# Side-chain swaps in a nanobody modelled against a RelE/ParE family toxin

Target, a type II toxin-antitoxin system RelE/ParE family toxin from Gammaproteobacteria: MGNQSTTIRITKTFDNTVDSAISHLALYTNEDDVIDRVIALINHFETHVLDNPYIYSRCIELTQLGVASVREFNYDGFRILYEVQKNRDDSLTIEVLLLLLQNQSIQNQLIEHCLLYK

Starting binder, a nanobody (VHH) of 117 residues: QVQLQESGGGLVQAGGSLRLSCKASGIKRLIRAWTWYRQAPGKERELVALIRLLGGPETVDSVKGRFTISRDNVQNTVYLEMNNLKPEDTAVYYCNAQAGYDGEDYWGQGTQVTVSS

In silico complex, binder last:
Amino acid sequence: MGNQSTTIRITKTFDNTVDSAISHLALYTNEDDVIDRVIALINHFETHVLDNPYIYSRCIELTQLGVASVREFNYDGFRILYEVQKNRDDSLTIEVLLLLLQNQSIQNQLIEHCLLYK
Amino acid sequence: QVQLQESGGGLVQAGGSLRLSCKASGIKRLIRAWTWYRQAPGKERELVALIRLLGGPETVDSVKGRFTISRDNVQNTVYLEMNNLKPEDTAVYYCNAQAGYDGEDYWGQGTQVTVSS
Repeated sequence: MGNQSTTIRITKTFDNTVDSAISHLALYTNEDDVIDRVIALINHFETHVLDNPYIYSRCIELTQLGVASVREFNYDGFRILYEVQKNRDDSLTIEVLLLLLQNQSIQNQLIEHCLLYK
Repeated sequence: QVQLQESGGGLVQAGGSLRLSCKASGIKRLIRAWTWYRQAPGKERELVALIRLLGGPETVDSVKGRFTISRDNVQNTVYLEMNNLKPEDTAVYYCNAQAGYDGEDYWGQGTQVTVSS
């Protein structure tokens, strides 16, 4: 058990992917239910990564593209991509990058949210 | 229609405590962040504390260790626990909710906190 300080940071890109996932699923199901699922996803993710930032495996898709620093959490048909950064004082920062649906291509979502639309 | 309602303000003696609440209703988007601001007479509105949907609380140095922000994402409610209150904490306290980066900020009407010496 470490005494390391761990913080979570999110990006505008992550927020945009959350909005996109909700909007997409709301076309096919009750929006309030989708929001409840996202809240549960985020609460579960937060609890576990604050306890152990390295608990989830590296993202295989990105590792195959030469990016081995990104980890992937899967829950209830969602994927959260994140990185763990070790700070100068040995504290940890969890950088939360994207929320995806399991059937979405990481490459397409990077193009949509990071390269073309920010 | 969207409404943010603060409660819990009032008059308290220095060294006392108050707990502010702010409940959002009518918001159809996920609330990404809650912020408490305060405004003393003749001063500009200043940030006091912030908490995001994901991540821990952040407080400004002047209230660090005395004020604690927390949230209930299911109830769309944010709290500000204020301990060891000082006369300089006297202000109108406002809650703010952000629903997405390109969404609208929503503001409550404010609740008066008065700390007597």

The site on the target was largely helical. One stretch supplied Lys12, Phe14, Asp15, Asn16, Val18, Asp19 and Ile22, and another supplied Glu31, Ile35, Val38, Ile39, Ile42, Asn43, Phe45 and Glu46. Strand residues Ile8 and Val96 and loop residue Ile10 completed it. The starting binder met this surface with all three complementarity-determining regions (CDRs) and framework residue Arg71.

All structures and outcomes described here were computed, and none was measured. Residues are numbered sequentially along each chain, not by an antibody scheme. Each trial was built on and compared with the best design so far, called the reference.

## Trial 1. Y101A

Binder Tyr101, in CDR3, lay against target Lys12. With Y101A, predicted affinity increased relative to the starting design, and the variant became the reference. Ala101 contacted target Asp19 and hydrogen-bonded to it through the backbone. Removing the ring probably let the main chain approach the helix.

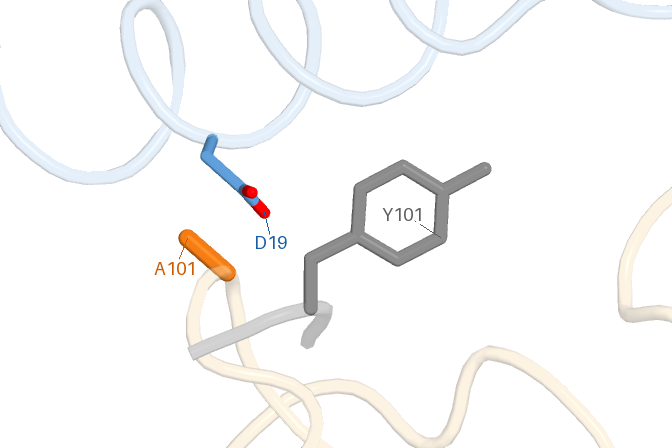
Y101A near target Asp19, with the old binder laid onto the new pose (old side chain gray, new side chain orange, target residues blue). Each close-up shows one of several predicted models, with close polar atoms joined by dashes; only those that persist from model to model count as bonds in the text.

## Trial 2. R32M

In CDR1, binder Arg32 touched target Val18, formed a salt bridge with Asp19 and hydrogen-bonded to the backbone of Asp15. For R32M, modelled binding improved, and the swap was kept. Met32 retained only the Val18 contact, but binder Arg29 took over the bridge to target Asp19. Binder Ala101 also gained contact with target Asp15 and a backbone hydrogen bond to Lys12. Methionine may have suited the nonpolar valine while another arginine met the nearby charge.

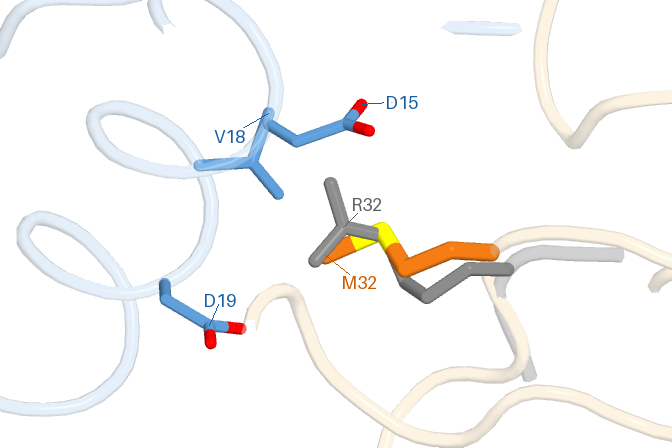
R32M with target Asp15, Val18 and Asp19.

## Trial 3. L54F

Binder Leu54, in CDR2, sat in a pocket formed by target Ile8, Ile10, Phe14, Ile42, Phe45, Glu46 and Val96. Predicted binding after L54F was worse than that of the reference, which was retained. The binder adopted a different pose, with Phe54 against target Phe14, Asp15, Val18 and Ile42. The rigid ring apparently did not fit where leucine had.

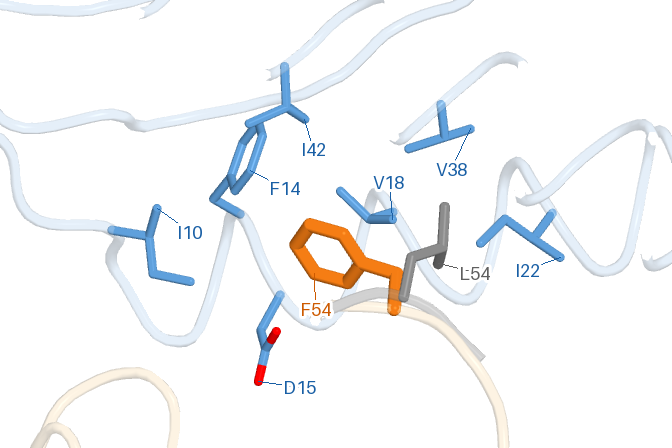
L54F with target Ile10, Phe14, Asp15, Val18, Ile22, Val38 and Ile42, the old binder laid onto the new pose.

## Trial 4. L53A

Binder Leu53, also in CDR2, rested on target Ile42. Modelling L53A suggested essentially unchanged binding, and the reference stood. Ala53 only grazed Ile42, while binder Met32 gained contact with target Asp15. Either the leucine contributed little or the new contact offset its loss.

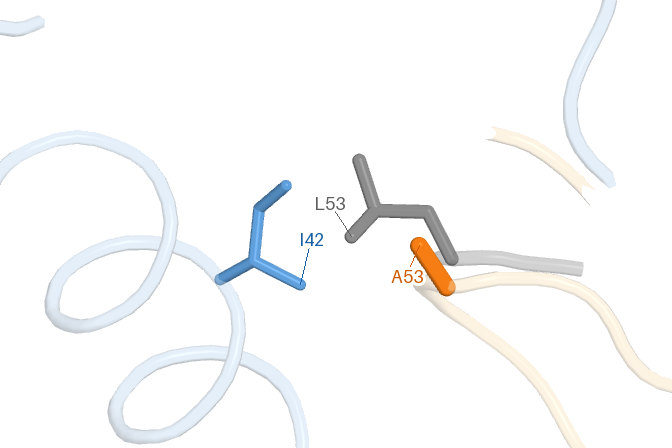
L53A with target Ile42.

## Trial 5. G56V

Binder Gly56, in CDR2, had no consistent contact with the target. The model suggested that G56V hindered recognition, and the swap was dropped. Val56 found no steady partner either. Binder Asn73 gained contact with target Ile39, but binder Leu30 lost target Ile35, and binder Arg71 lost its salt bridge to target Glu46. A branched residue may have strained the loop and shifted these other contacts.

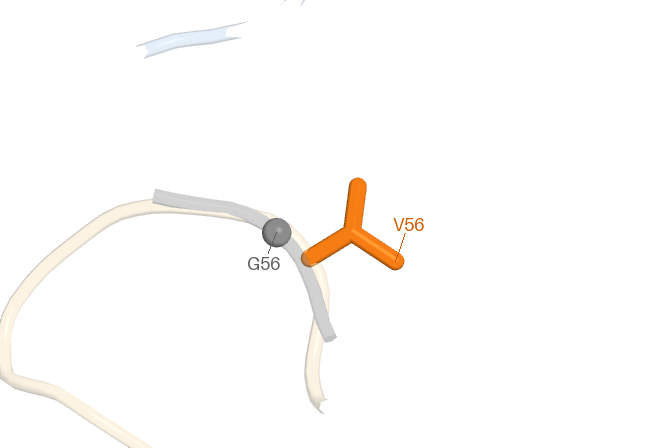
G56V, with no target residue near enough to be drawn.

## Trial 6. L54E

This swap replaced binder Leu54, which occupied the mostly hydrophobic pocket around target Phe14 and Ile42. The sequence containing L54E was predicted to bind far more loosely and was set aside. It could not be placed reliably on the target. Burying a carboxylate among nonpolar side chains, close to target Glu46, was probably too costly.

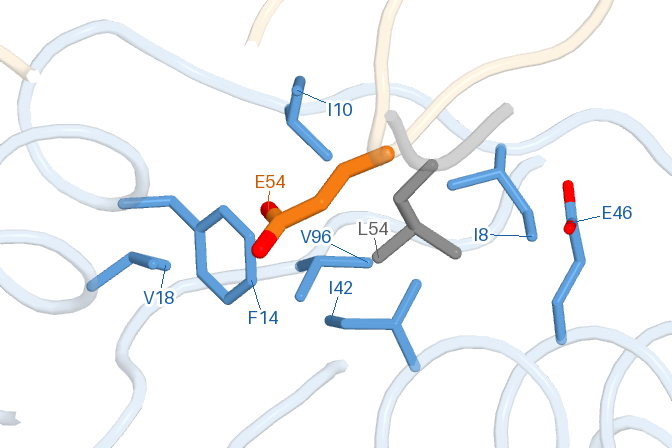
L54E laid onto the earlier design's pose, with target Ile8, Ile10, Phe14, Val18, Ile42, Glu46 and Val96.

## Trial 7. L30I

Binder Leu30, in CDR1, contacted target Ile22, Ile35 and Ile39. With L30I, computed affinity increased, and this variant became the reference. Ile30 kept target Ile22 and Ile35 and exchanged Ile39 for Val18 and Val38, while binder Met32 reached target Asp15. Branching nearer the backbone seemed to fit the hydrophobic surface between the helices more closely.

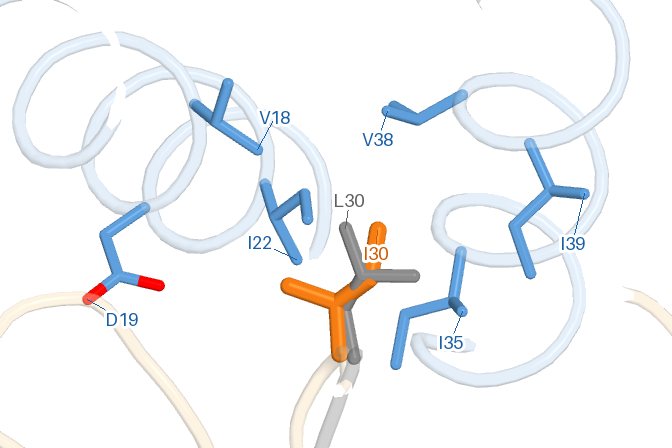
L30I with target Val18, Asp19, Ile22, Ile35, Val38 and Ile39.

## Trial 8. A101M

Binder Ala101 lay against target Asp15, Asn16 and Asp19, with a backbone hydrogen bond to the last. For A101M, predicted binding deteriorated, so alanine stayed. Met101 still touched Asn16 and Asp19 but lost Asp15 and the hydrogen bond. The longer side chain probably held the loop away from the helix.

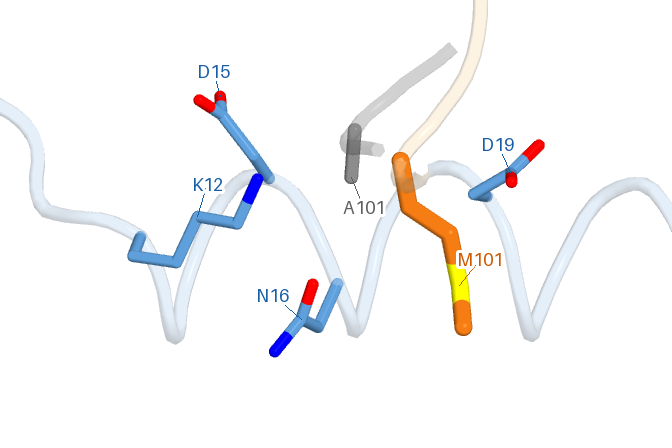
A101M with target Lys12, Asp15, Asn16 and Asp19.

## Trial 9. G56A

In this reference, binder Gly56 just brushed target Glu46. Modelled binding after G56A was worse, and the reference was retained. Ala56 made only a marginal contact with target Ile8. Such faint contacts did not explain the result, which may have reflected a loss of backbone freedom.

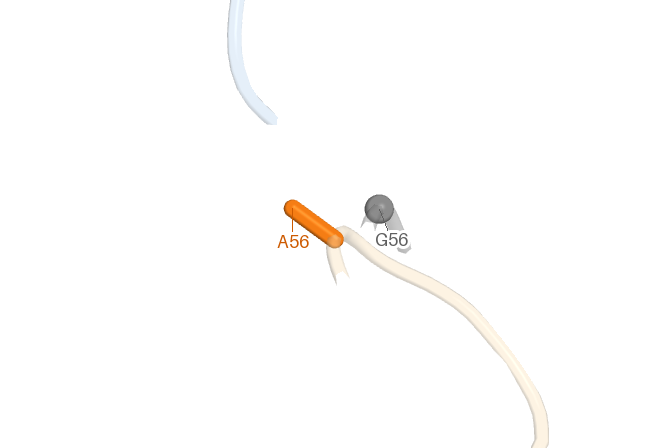
G56A, with no target residue within drawing distance.

## Trial 10. A101Y

Tyrosine was restored in place of binder Ala101, which touched target Asp15, Asn16 and Asp19. Evaluation of A101Y predicted much poorer binding, and the swap was discarded. Tyr101 reached target Lys12, Asp15 and Asn16 but lost both the packing and the backbone hydrogen bond with Asp19. Together with trials 1 and 8, this suggested that bulk here prevented a close backbone approach.

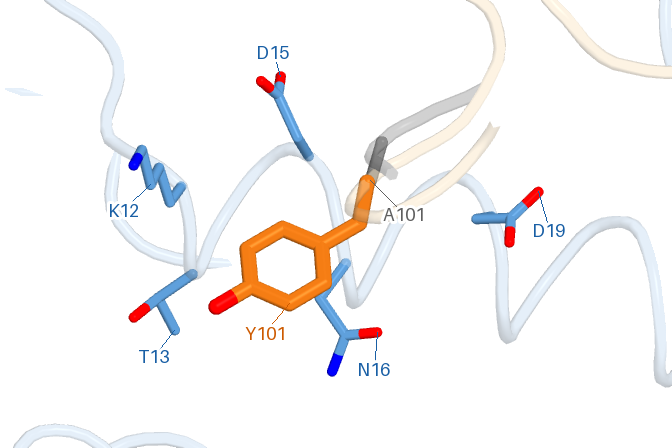
A101Y with target Lys12, Thr13, Asp15, Asn16 and Asp19.

## Trial 11. G55P

The backbone of binder Gly55, in CDR2, hydrogen-bonded to target Glu46. The model suggested that G55P severely hindered recognition, and glycine was kept. No dependable pose emerged. Proline lacks the amide hydrogen needed for that bond and also restricts the backbone, and either property could have been responsible.

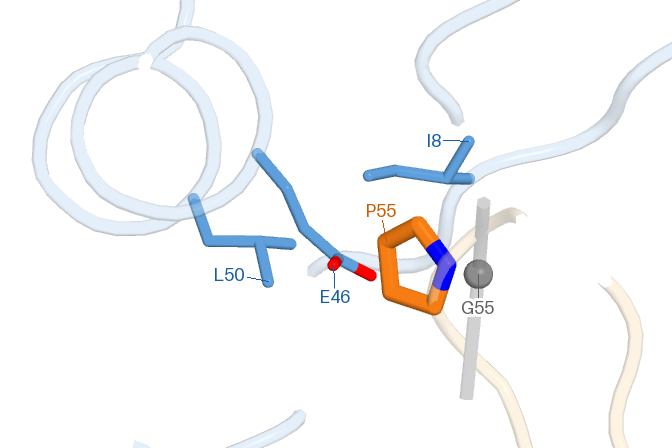
G55P laid onto the earlier design's pose, with target Ile8, Glu46 and Leu50.

## Trial 12. L53Y, G100K and A101N

Before these swaps, binder Leu53 rested on target Ile42, binder Gly100 grazed target Asp19, and binder Ala101 met target Asp15, Asn16 and Asp19. The sequence containing all three was predicted to bind more loosely, and none was carried forward.

Tyr53 spread over target Ile10, Phe14, Asp15, Val18 and Ile42 and hydrogen-bonded to Asp15. Lys100 had no steady partner. Asn101 touched target Asp15 and hydrogen-bonded to Asn16, but the backbone bond to Asp19 was gone. Binder Ile30 traded target Val18 and Ile35 for Ile39, and binder Met32 also lost Val18. The tyrosine may have crowded CDR1 away from Val18, although the effects of the swaps could not be separated.

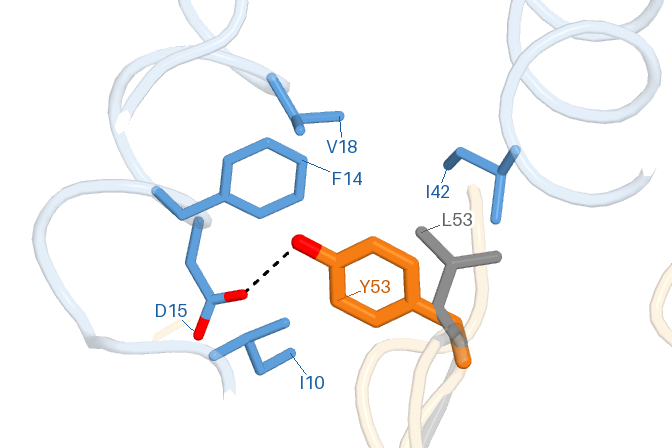
L53Y with target Ile10, Phe14, Asp15, Val18 and Ile42.

## Trial 13. G56S

Binder Gly56 had only its faint contact with target Glu46. With G56S, predicted affinity roughly matched that of the reference, which stayed in place. Ser56 touched target Thr7 and hydrogen-bonded to the backbone of Ile8 through both its main chain and its side chain. Binder Gly55, however, lost its bond to target Glu46, so the gain and loss plausibly cancelled.

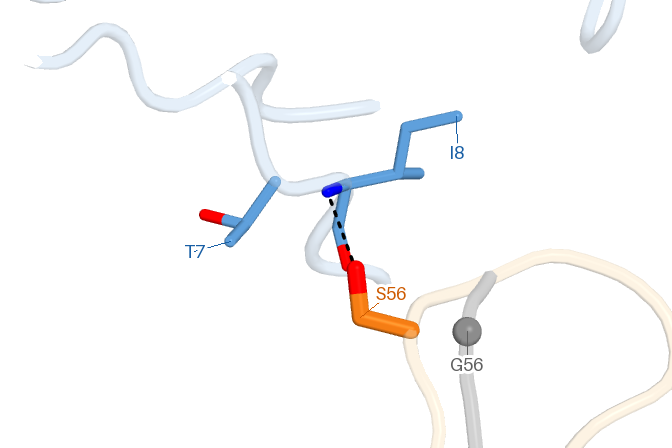
G56S with target Thr7 and Ile8.

## Trial 14. I30S

Binder Ile30 covered target Val18, Ile22, Ile35 and Val38. For I30S, computed binding deteriorated sharply, and isoleucine was retained. The variant had no well-defined position on the target. A small polar side chain presumably could not replace the hydrophobic packing between the helices.

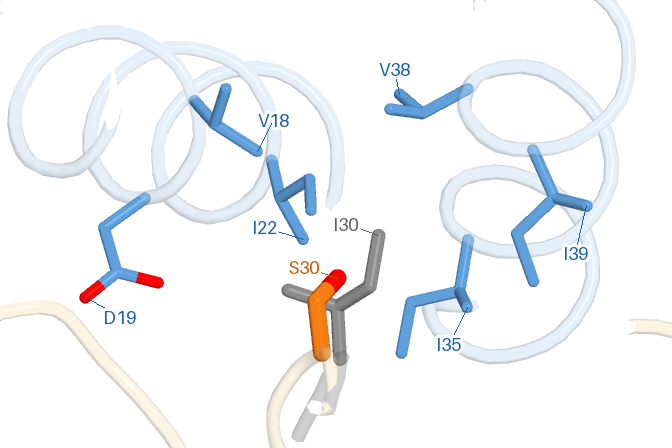
I30S laid onto the earlier design's pose, with target Val18, Asp19, Ile22, Ile35, Val38 and Ile39.

## Trial 15. L53I

Binder Leu53 lay against target Ile42. Predicted binding after L53I was better than that of the reference, and the swap was adopted. Ile53 kept the same partner, while binder Ile30 added target Ile39. Since alanine had changed little here, the benefit may have come from a subtle reseating of the binder more than from direct packing at position 53.

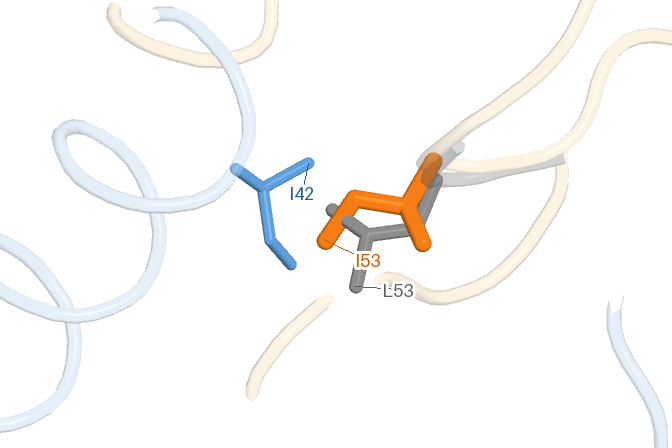
L53I with target Ile42.

## Trial 16. R29G, A33E and Q98R

Binder Arg29 formed a salt bridge with target Asp19, whereas binder Ala33 (CDR1) and Gln98 (CDR3) had no consistent target contact. Modelling the three swaps together suggested better binding, and all entered the reference.

Gly29 skimmed target Glu31 and Ile35, Glu33 had no steady partner, and Arg98 formed a salt bridge with target Asp15. Binder Ala101 lost its backbone hydrogen bond to target Lys12. The new charge pair may have outweighed the losses, but no swap was tested alone.

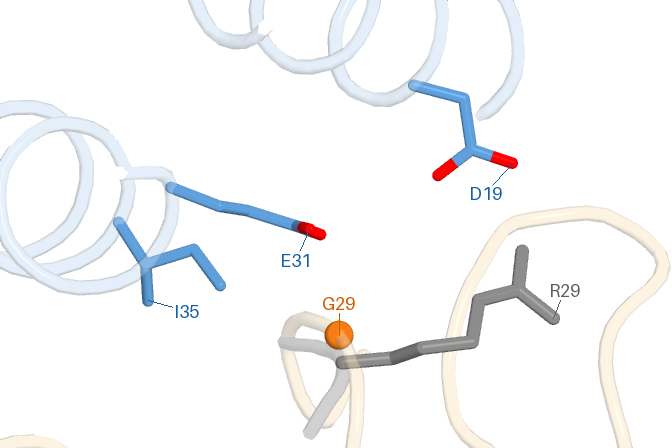
R29G with target Asp19, Glu31 and Ile35.

## Trial 17. G56I

Binder Gly56 now lightly touched target Ile8. The model suggested that G56I strongly hindered recognition, and the swap was dropped. Ile56 leaned on target Thr7, and binder Ile30 lost target Val38. As with valine, a branched nonpolar residue appeared to disturb the fit beyond its own loop.

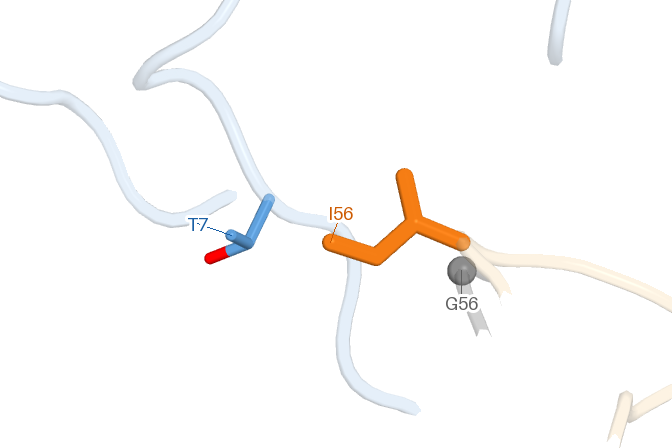
G56I with target Thr7.

## Trial 18. G55A, R98L and D102E

Binder Gly55 made its backbone hydrogen bond to target Glu46, and binder Arg98 and Asp102 formed salt bridges with target Asp15 and Lys12, respectively. The sequence containing these three swaps was predicted to bind far more loosely, and the reference stood.

Each of those interactions disappeared. Ala55 grazed target Ile8 and Ile10, Leu98 had no stable contact, and Glu102 only brushed target Asp19. The combined loss of polar pairing was the likely cause, with each swap's share unknown.

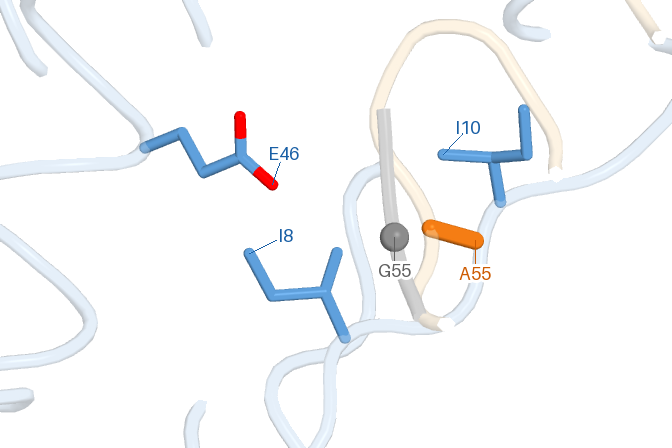
G55A with target Ile8, Ile10 and Glu46.

## Trial 19. L54F

L54F was repeated on the updated reference, where binder Leu54 had the same target partners as in trial 3. Predicted affinity decreased greatly, and leucine was kept. This time no reliable pose was found, again consistent with a pocket unable to accommodate the ring.

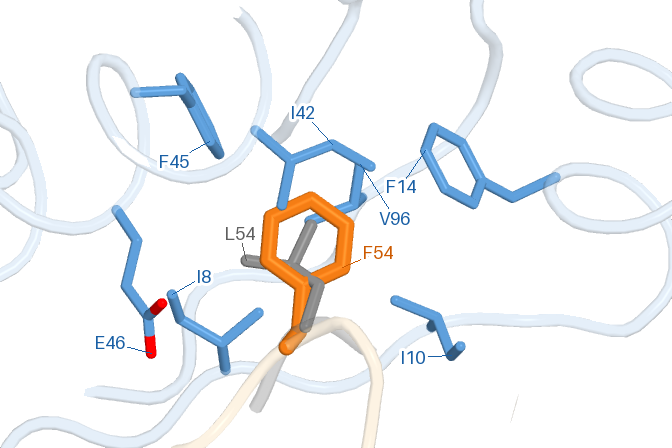
L54F with target Ile8, Ile10, Phe14, Ile42, Phe45, Glu46 and Val96.

## Final design

The best design was the variant from trial 16, which carried R29G, L30I, R32M, A33E, L53I, Q98R and Y101A. It was predicted to bind far better than the starting design, and its interface was modelled with confidence.

Final sequence: QVQLQESGGGLVQAGGSLRLSCKASGIKGIIMEWTWYRQAPGKERELVALIRILGGPETVDSVKGRFTISRDNVQNTVYLEMNNLKPEDTAVYYCNARAGADGEDYWGQGTQVTVSS

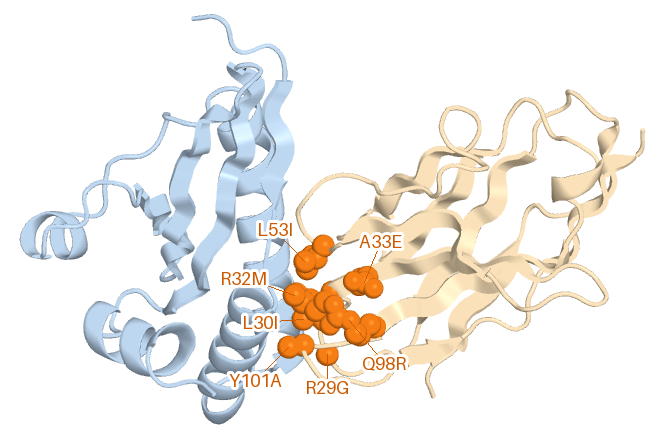
The whole final complex, with the target in pale blue, the binder in pale orange and side chains that differ from the start as orange spheres.

## What the predictions favored

The predictions favored two aliphatic anchors on the binder. Leu54 filled the pocket lined by target Ile8, Ile10, Phe14, Ile42, Phe45, Glu46 and Val96, and binder Ile30 covered target Val18, Ile22, Ile35, Val38 and Ile39. Supporting them were binder Ile53 on target Ile42 and binder Met32 on target Asp15 and Val18. Shape mattered as well as hydrophobicity, since isoleucine was preferred to leucine at both 30 and 53.

Small binder residues were favored where the backbone made hydrogen bonds, at Gly55 with target Glu46 and at Ala101 with target Asp19. At binder position 56, only serine matched glycine among the residues tried. Around this core, binder Arg71, Arg98 and Asp102 paired with target Glu46, Asp15 and Lys12, respectively, and binder Asn73 hydrogen-bonded to target Asn43, although none of these four was varied alone.

The binder changes to avoid, by these predictions, were an aromatic or acidic residue at 54, a small polar residue at 30, proline at 55, nonpolar side chains at 56 and bulky residues at 101.